Replacements in a minibinder against a Desulfococcaceae tetratricopeptide repeat protein

A proline stood out in the site on this tetratricopeptide repeat protein from Desulfococcaceae. It sat beside an aspartate in a loop, between helices bearing leucines, lysines and glutamines.

Target sequence: MMRRLMLIALATFTFFVGASCSERRAEELFDTARLEERQNNPNHARQLYLELLKKYPDSAVAAEAQKRLQALSGNPGDQP

Starting binder, 66 residues: SREERKRILERTIRDATQIIRDAVSVLEVMEEAGDENEELIELLQKIIANELREIAAARAALKSLQ

Structure prediction before any mutation:
């Protein structure tokens, strides 16, 4: 009984930690992509924004990453 | 029921997430191939933006059920 409760607690902890890590990893991708834009590496920045959207579409930075990706596609005047 | 509504909203998020993944995969392939089809690129980016809004709306609805 005690071993099964410990295994359930470990599995729950692992699942919970994984969700918390995904937000931090999304922020790291976003910050790296922003740095790549400053370094005049737009192709690499686009790759990083695409990776962010693919892996972490539910992150707080996903909407801004999409805006940056769209701007790097060459026409920021597309917005009202 | 409230539980049924929560399941529908959670499925909406999963489905929208998959659509975003698929659209991003196409954009990745187009970039590697040097495909400069601007109309398709713009359409895929609009699809991603729309699905991100759907996720945000579903999240807000889930919060209101809590």
């Amino acid at each position: 009984m005690m071993r099964r409760l410990m295994l359930i607690a470990l599995a729950t902890f692992t699942f919970f930690v994984g969700a918390s890590c995904s937000e931090r990893r999304a922020e790291e991708l976003f910050d790296t992509a922003r740095l790549e834009e400053r370094q005049n590496n737009p192709n690499h920045a686009r790759q990083l924004y695409l990776e962010l959207l693919k892996k972490y579409p539910d992150s707080a930075v996903a909407a801004e990453a999409q805006k940056r990706l769209q701007a790097l596609s060459g026409n920021p005047g597309d917005q009202p | 029921s409230r539980e049924e509504r929560k399941r529908i909203l959670e499925r909406t998020i999963r489905d929208a997430t998959q659509i975003i993944r698929d659209a991003v995969s196409v954009l990745e392939v187009m970039e590697e191939a040097g495909d400069e089809n601007e109309e398709l690129i713009e359409l895929l980016q609009k699809i991603i933006a729309n699905e991100l809004r759907e996720i945000a709306a579903a999240r807000a609805a889930l919060k209101s059920l809590q």

All structures and binding outcomes here came from computation, not experiment.

At the start, the binder's first helix lay along target Arg46, Leu50, Leu53, Lys54 and Pro57. Its second helix met target Leu53, Asp58, Ala62, Gln66, Gln70 and Ser73. Each step was compared with its parent, the best design up to that point.

Step 1. Threonine in place of Ile41 and histidine in place of Gln45, both in the second helix, were disfavored by the calculation. His45 kept the hydrogen bonds to target Gln66 and Ser73 and reached Leu69, but position 41 lost its light touch on target Ser73, and binder Arg21 stopped packing against target Lys54. Neither replacement could be blamed alone.

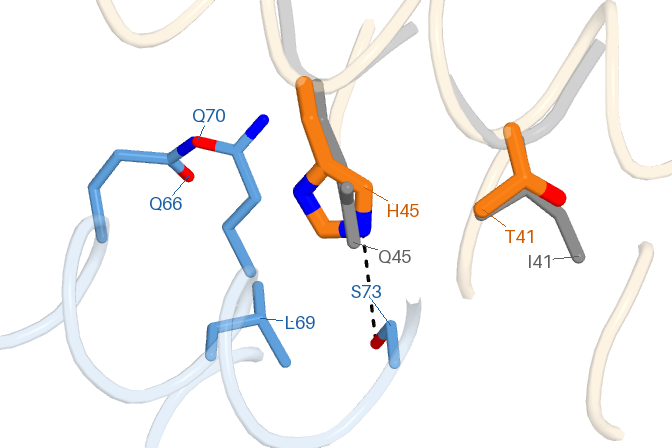
Histidine in place of Gln45 and threonine in place of Ile41 (old side chains gray, new orange), near target Gln66, Leu69, Gln70 and Ser73 (blue). Dashes in these pictures mark polar contacts in a single prediction; the text goes by what most predictions agree on, which may be fewer bonds.

Step 2. With leucine in place of Glu31 and aspartate in place of Glu36, the design was predicted to bind more tightly and became the parent. Position 31, in the first helix, traded a salt bridge with target Arg46 for packing against Arg46 and Gln47, whose side-chain carbons can accommodate a nonpolar neighbor. Loop position 36 stayed off the target, making leucine the likelier, though unproven, contributor.

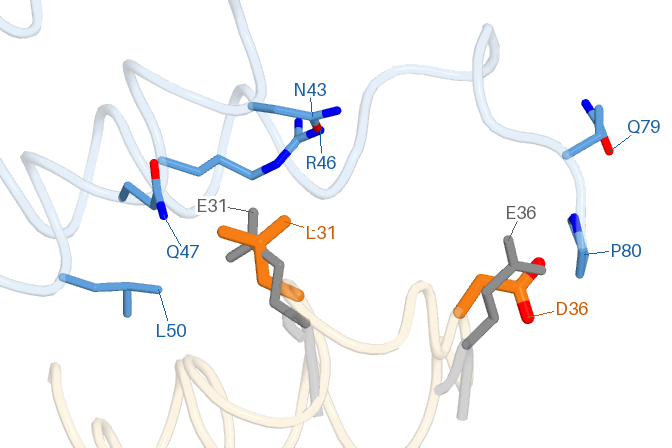
Leucine in place of Glu31 and aspartate in place of Glu36, with target Arg46, Gln47 and Leu50.

Step 3. Leucine in place of Arg21, glutamine in place of Glu38 and phenylalanine in place of Leu52 were strongly disfavored by the calculation. No reliable complex emerged. Arg21 had hydrogen-bonded to the backbone of target Lys54, and Leu52 had nestled among target Leu53, Pro57, Ala62 and Gln66, where a ring may have been too bulky.

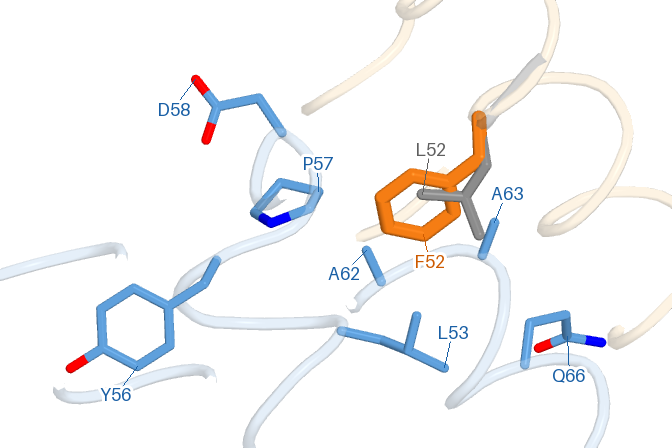
Phenylalanine in place of Leu52, overlaid on the parent's pose among target Leu53, Pro57, Ala62 and Gln66.

Step 4. The design with serine in place of Val24, alanine in place of Leu31 and glycine in place of Ala49 was expected to be a much weaker binder. Its placement was uncertain. Val24 had covered target Leu50, Leu53 and Lys54, so lost nonpolar surface was a plausible cause, and glycine may also have loosened the second helix.

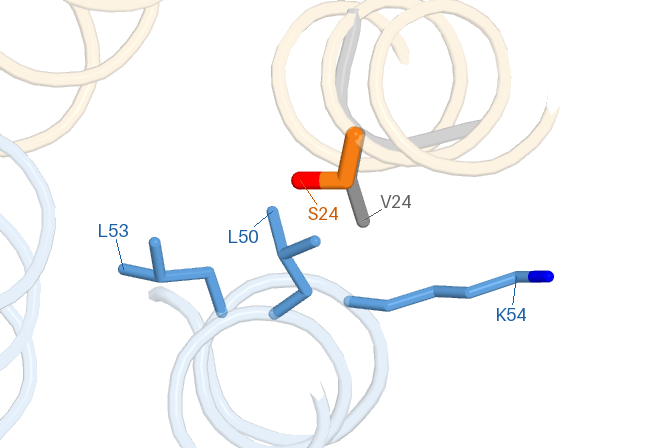
Serine in place of Val24, overlaid on the parent's pose beside target Leu50, Leu53 and Lys54.

Step 5. Isoleucine in place of Gln45 and alanine in place of Ser64 were heavily disfavored by the calculation, which found no trustworthy arrangement. Gln45 had hydrogen-bonded to target Ser73, as an isoleucine side chain cannot, while Ser64 had lain outside the interface. These contacts did not explain so large a decline.

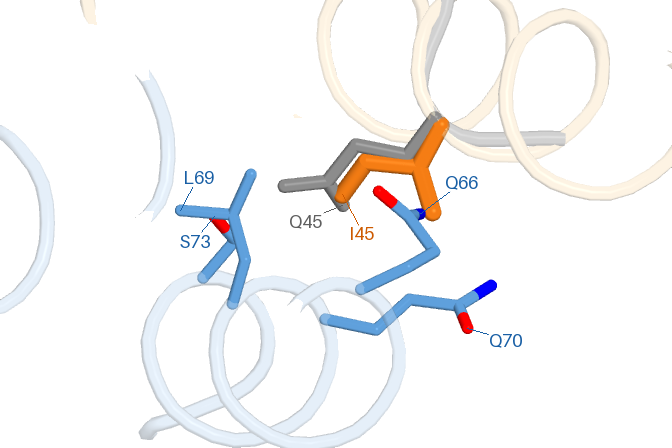
Isoleucine in place of Gln45, overlaid on the parent's pose near target Gln66, Leu69, Gln70 and Ser73.

Step 6. With isoleucine in place of Leu27, glutamate in place of Leu52 and valine in place of Ile55, the design was predicted to bind far more weakly. It could not be positioned reliably. Leu27 had rested on target Leu50, and Ile55 on target Asp58. A charge in the largely nonpolar seat of Leu52 seemed the likeliest problem.

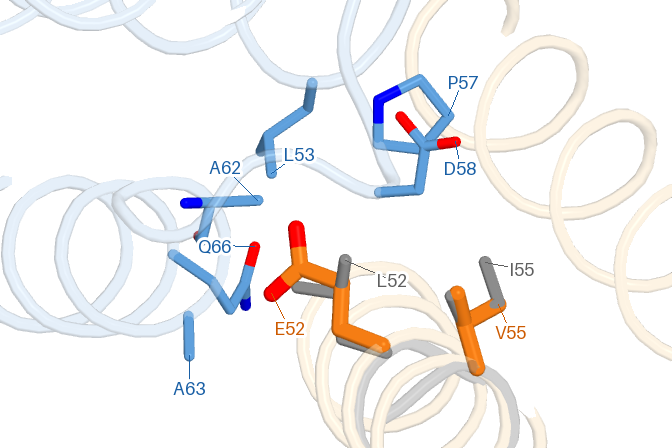
Glutamate in place of Leu52 and valine in place of Ile55, overlaid on the parent's pose near target Leu53, Pro57 and Asp58.

Step 7. Arginine in place of Thr17, isoleucine in place of Gln45 and glutamate in place of Asn50 were favored by the calculation and carried forward. Thr17 had leaned on target Pro57, whereas the longer, positive Arg17 formed a salt bridge with target Asp58. Ile45 kept the backbone hydrogen bond to target Gln66 and packed against Gln66, Leu69 and Gln70. Glu50 made no lasting contact. Binder Ala49 gained contact with target Gln66, while Ile55 left target Asp58. Given step 5, the outcome with Ile45 apparently depended on the accompanying replacements.

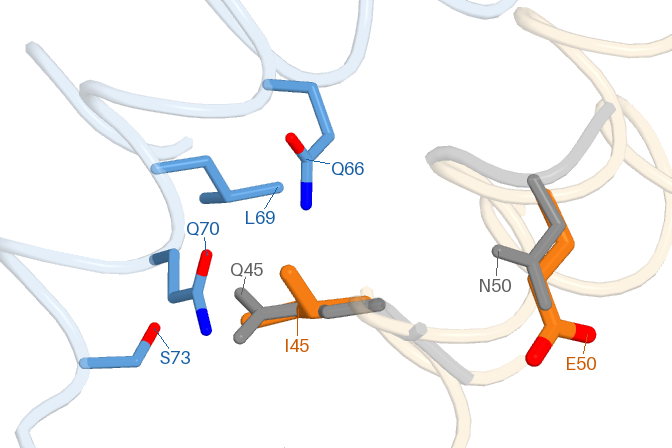
Isoleucine in place of Gln45 and glutamate in place of Asn50, with target Gln66, Leu69 and Gln70.

Step 8. Valine in place of Ile20, asparagine in place of Ile48 and lysine in place of Leu52 gave a design expected to be a far weaker binder. No dependable pose was found. Both isoleucines had contacted target Leu53, and polar groups at 48 and 52 probably suited that hydrophobic area poorly.

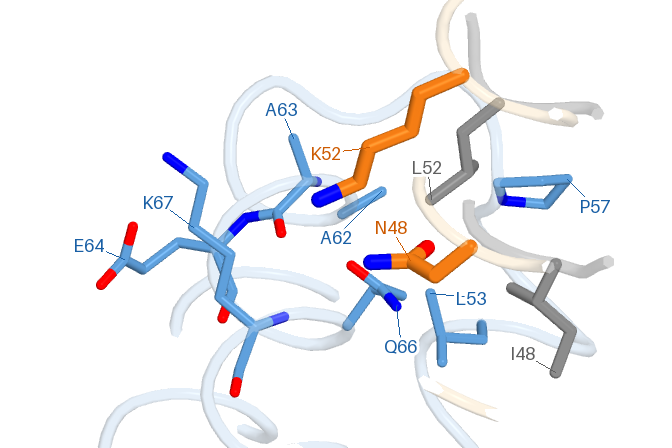
Lysine in place of Leu52 and asparagine in place of Ile48, overlaid on the parent's pose near target Leu53, Pro57 and Gln66.

Step 9. The calculation strongly disfavored leucine in place of Ile20, tryptophan in place of Glu42 and asparagine in place of Ala49. Leu20 kept target Leu53 and added Pro57, Trp42 grazed target Gly74, and Asn49 stayed against target Gln66. Binder Ile45 lost its packing on that glutamine, which hardly explained the size of the drop.

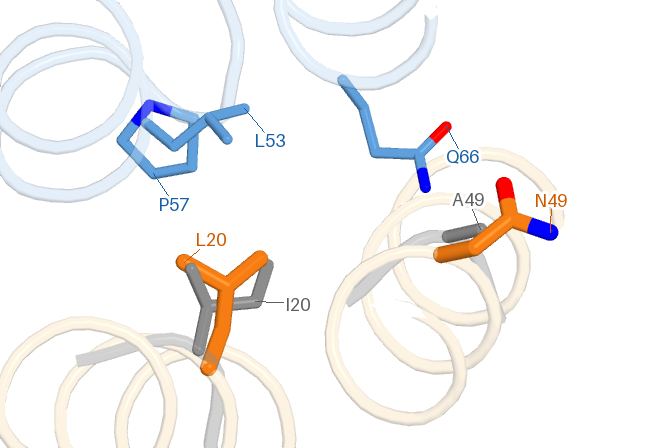
Leucine in place of Ile20 and asparagine in place of Ala49, with target Leu53, Pro57 and Gln66.

Step 10. With valine in place of Ile20, glutamine in place of Glu38 and histidine in place of Ile45, the design was predicted to bind about as tightly as the parent, which was retained. Position 20 shifted from target Leu53 to Pro57. His45 lost target Gln66 but hydrogen-bonded to target Ser73, perhaps an even trade.

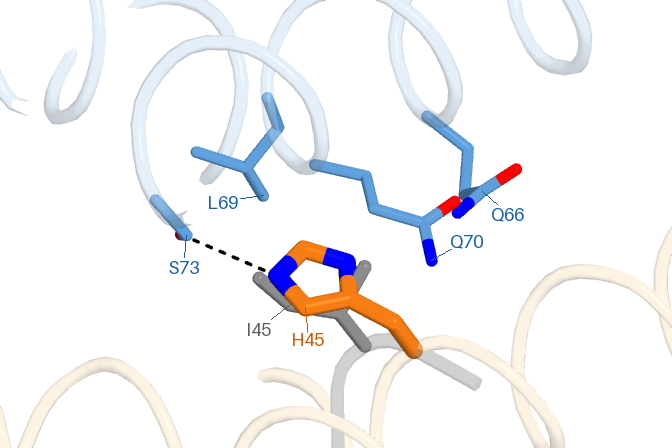
Histidine in place of Ile45, with target Gln66, Leu69, Gln70 and Ser73.

Step 11. Proline in place of Arg21, glutamine in place of Glu42 and lysine in place of Leu52 were sharply disfavored by the calculation. The binder sat differently, with position 21 off target Lys54 and position 52 away from target Pro57, Ala62 and Gln66. Proline distorts helices and lysine resists burial, so either could have contributed.

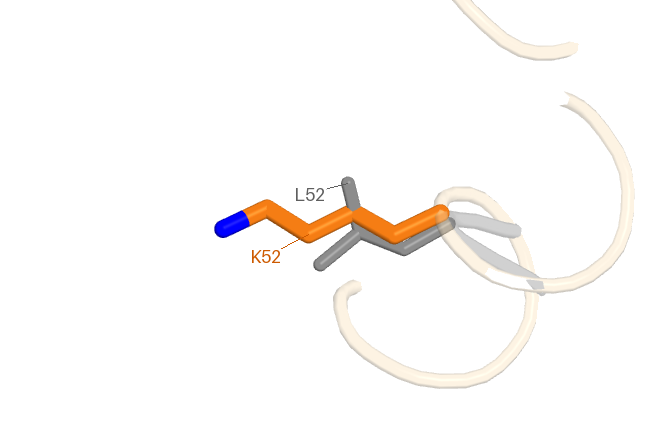
Lysine in place of Leu52, with the parent overlaid on the new pose and no target residue near enough to draw.

Step 12. The design with glutamate in place of Ser25 and tyrosine in place of Glu42 was predicted to bind much more weakly. Ser25 had only brushed target Lys54, while Glu25 formed a salt bridge with it. Tyr42 found no steady partner. The pose changed, and the local contacts left the loss unexplained.

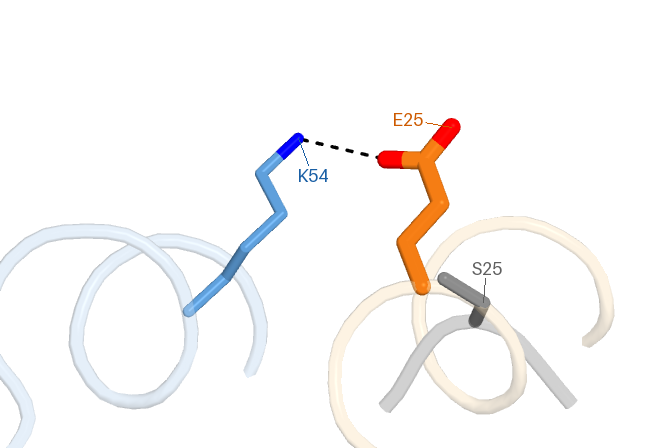
Glutamate in place of Ser25, beside target Lys54.

Step 13. Aspartate in place of Glu28 and lysine in place of Glu42 were expected to make a much weaker binder. Glu28 had lain against target Leu50 and paired with target Lys54. Asp28, one carbon shorter, lost the salt bridge and most of that packing, suggesting that reach mattered. Lys42 skimmed target Ser73 and Gly74, and its reversed charge may also have counted.

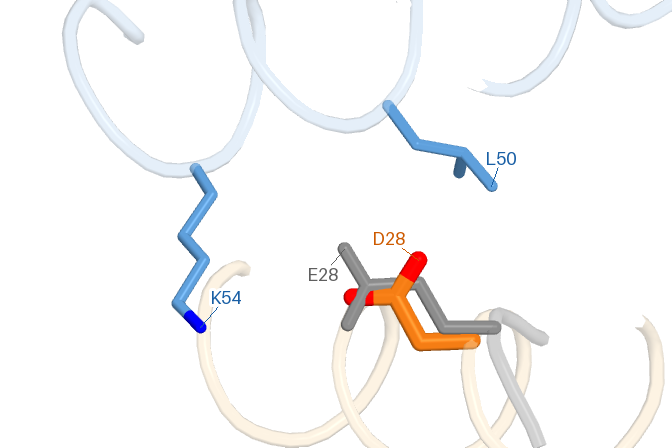
Aspartate in place of Glu28, with target Leu50 and Lys54.

Step 14. With aspartate in place of Ser25, glutamate in place of Val26 and asparagine in place of Arg59, the design was expected to be a stronger binder and became the parent. Asp25 formed a salt bridge with target Lys54, Glu26 stayed clear of the target, and position 59 gave up its bridge to target Asp58. Binder Ile55 settled onto target Pro57 and Asp58, while Ile20 left target Leu53. The gains presumably outweighed the losses, though step 12 showed that a bridge from position 25 was no guarantee.

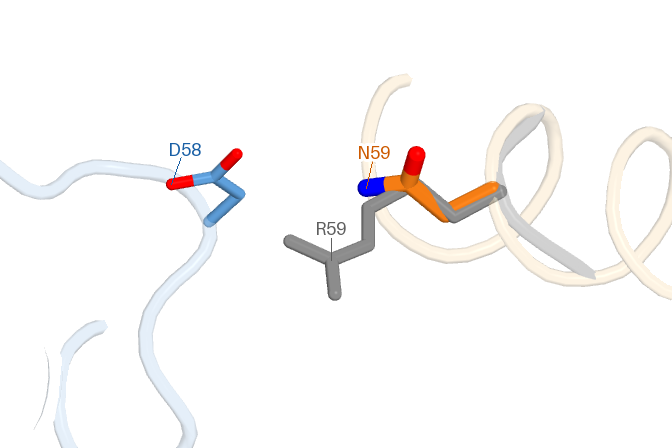
Asparagine in place of Arg59 near target Asp58, with the previous parent overlaid on the new pose.

Step 15. Phenylalanine in place of both Val24 and Lys63 was strongly disfavored by the calculation. No convincing complex resulted. Lys63 had been outside the interface, whereas Val24 had fitted against target Leu50 and Lys54, probably with too little room for a ring.

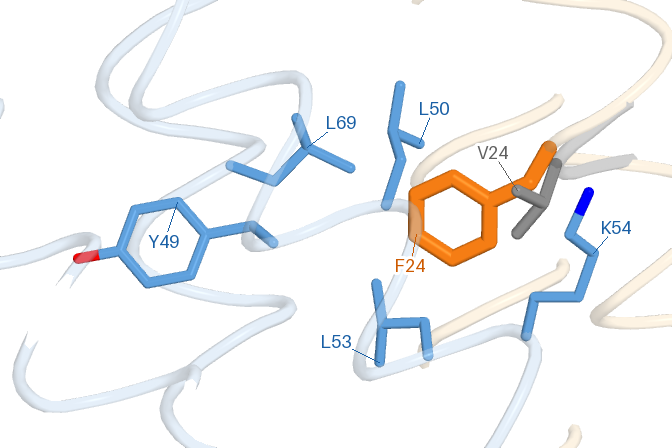
Phenylalanine in place of Val24, overlaid on the parent's pose near target Leu50, Leu53 and Lys54.

Step 16. With asparagine in place of Arg17 and lysine in place of Glu32, the design was predicted to bind far more weakly. The short, neutral Asn17 lost the salt bridge to target Asp58 and scarcely reached Pro57. Position 32 had no steady contact before or after, pointing to the missing arginine as the likelier cause.

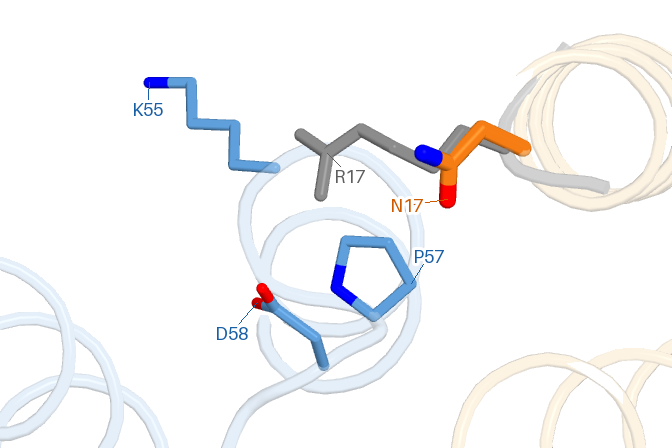
Asparagine in place of Arg17, with target Lys55, Pro57 and Asp58.

Step 17. The calculation heavily disfavored leucine in place of Ile45 and histidine in place of Ile48, and left the binder's position unresolved. Ile45 had covered target Gln66, Leu69 and Gln70. Ile48 had met target Leu53, perhaps a poor partner for a polar ring.

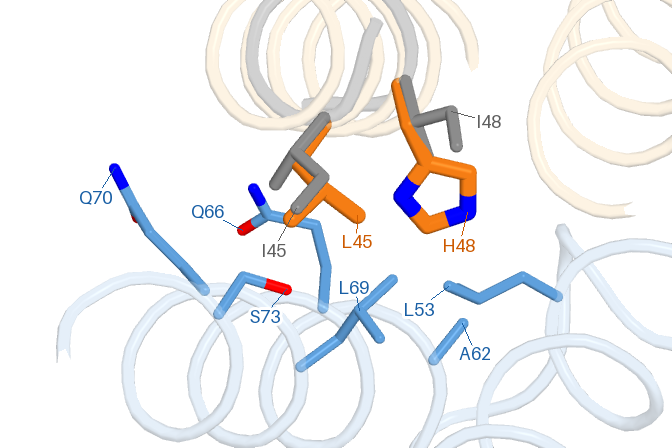
Leucine in place of Ile45 and histidine in place of Ile48, overlaid on the parent's pose near target Leu53, Gln66 and Leu69.

Step 18. Leucine in place of Ile48 and glutamate in place of Ala49 were neither favored nor disfavored by the calculation, so the parent stood. Leu48 exchanged packing on target Leu53 for glancing contacts with target Leu50, Leu53, Gln66 and Leu69. Glu49 rested on target Gln66 as alanine had.

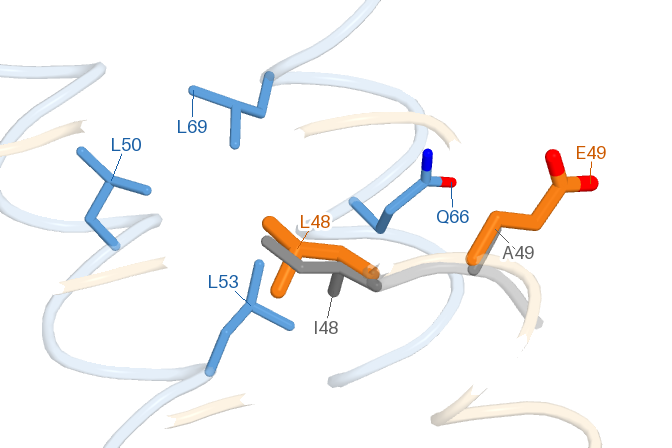
Leucine in place of Ile48 and glutamate in place of Ala49, with target Leu50, Leu53, Gln66 and Leu69.

The best design came from step 14 and carried the replacements of steps 2, 7 and 14. It was predicted to bind far more tightly than the start, with a confidently modelled interface.

Final binder: SREERKRILERTIRDARQIIRDAVDELEVMLEAGDDNEELIELLIKIIAEELREIAAANAALKSLQ

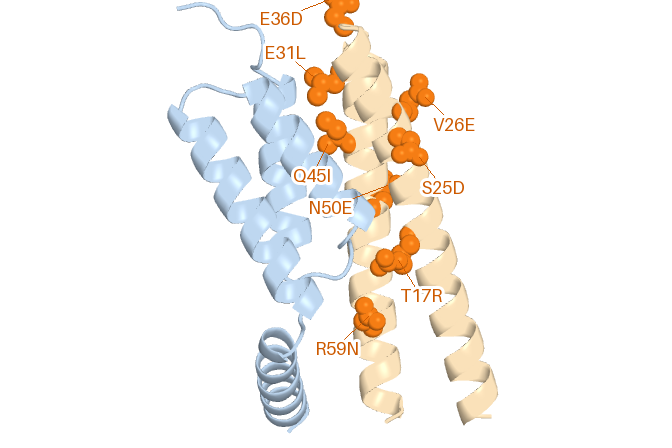
The final complex, with the target pale blue, the binder pale orange and side chains differing from the start as orange spheres.

Overall, the predictions favored an aliphatic center, with binder Val24, Leu27, Ile48 and Leu52 covering target Leu50, Leu53, Pro57 and Ala62. Further packing came from Leu31 on target Arg46, Ile55 on the target loop, and Ile45 on target Gln66, Leu69 and Gln70, where histidine was tolerated in one combination. At the rim they favored complementary charges: arginine at 17 for target Asp58, and aspartate at 25 with the longer glutamate at 28 for target Lys54. They disfavored designs with aromatic rings at 24 or 52, serine at 24, polar residues at 48, charges at 52, or proline or glycine within the helices. Because every step combined replacements, these preferences remained inferences.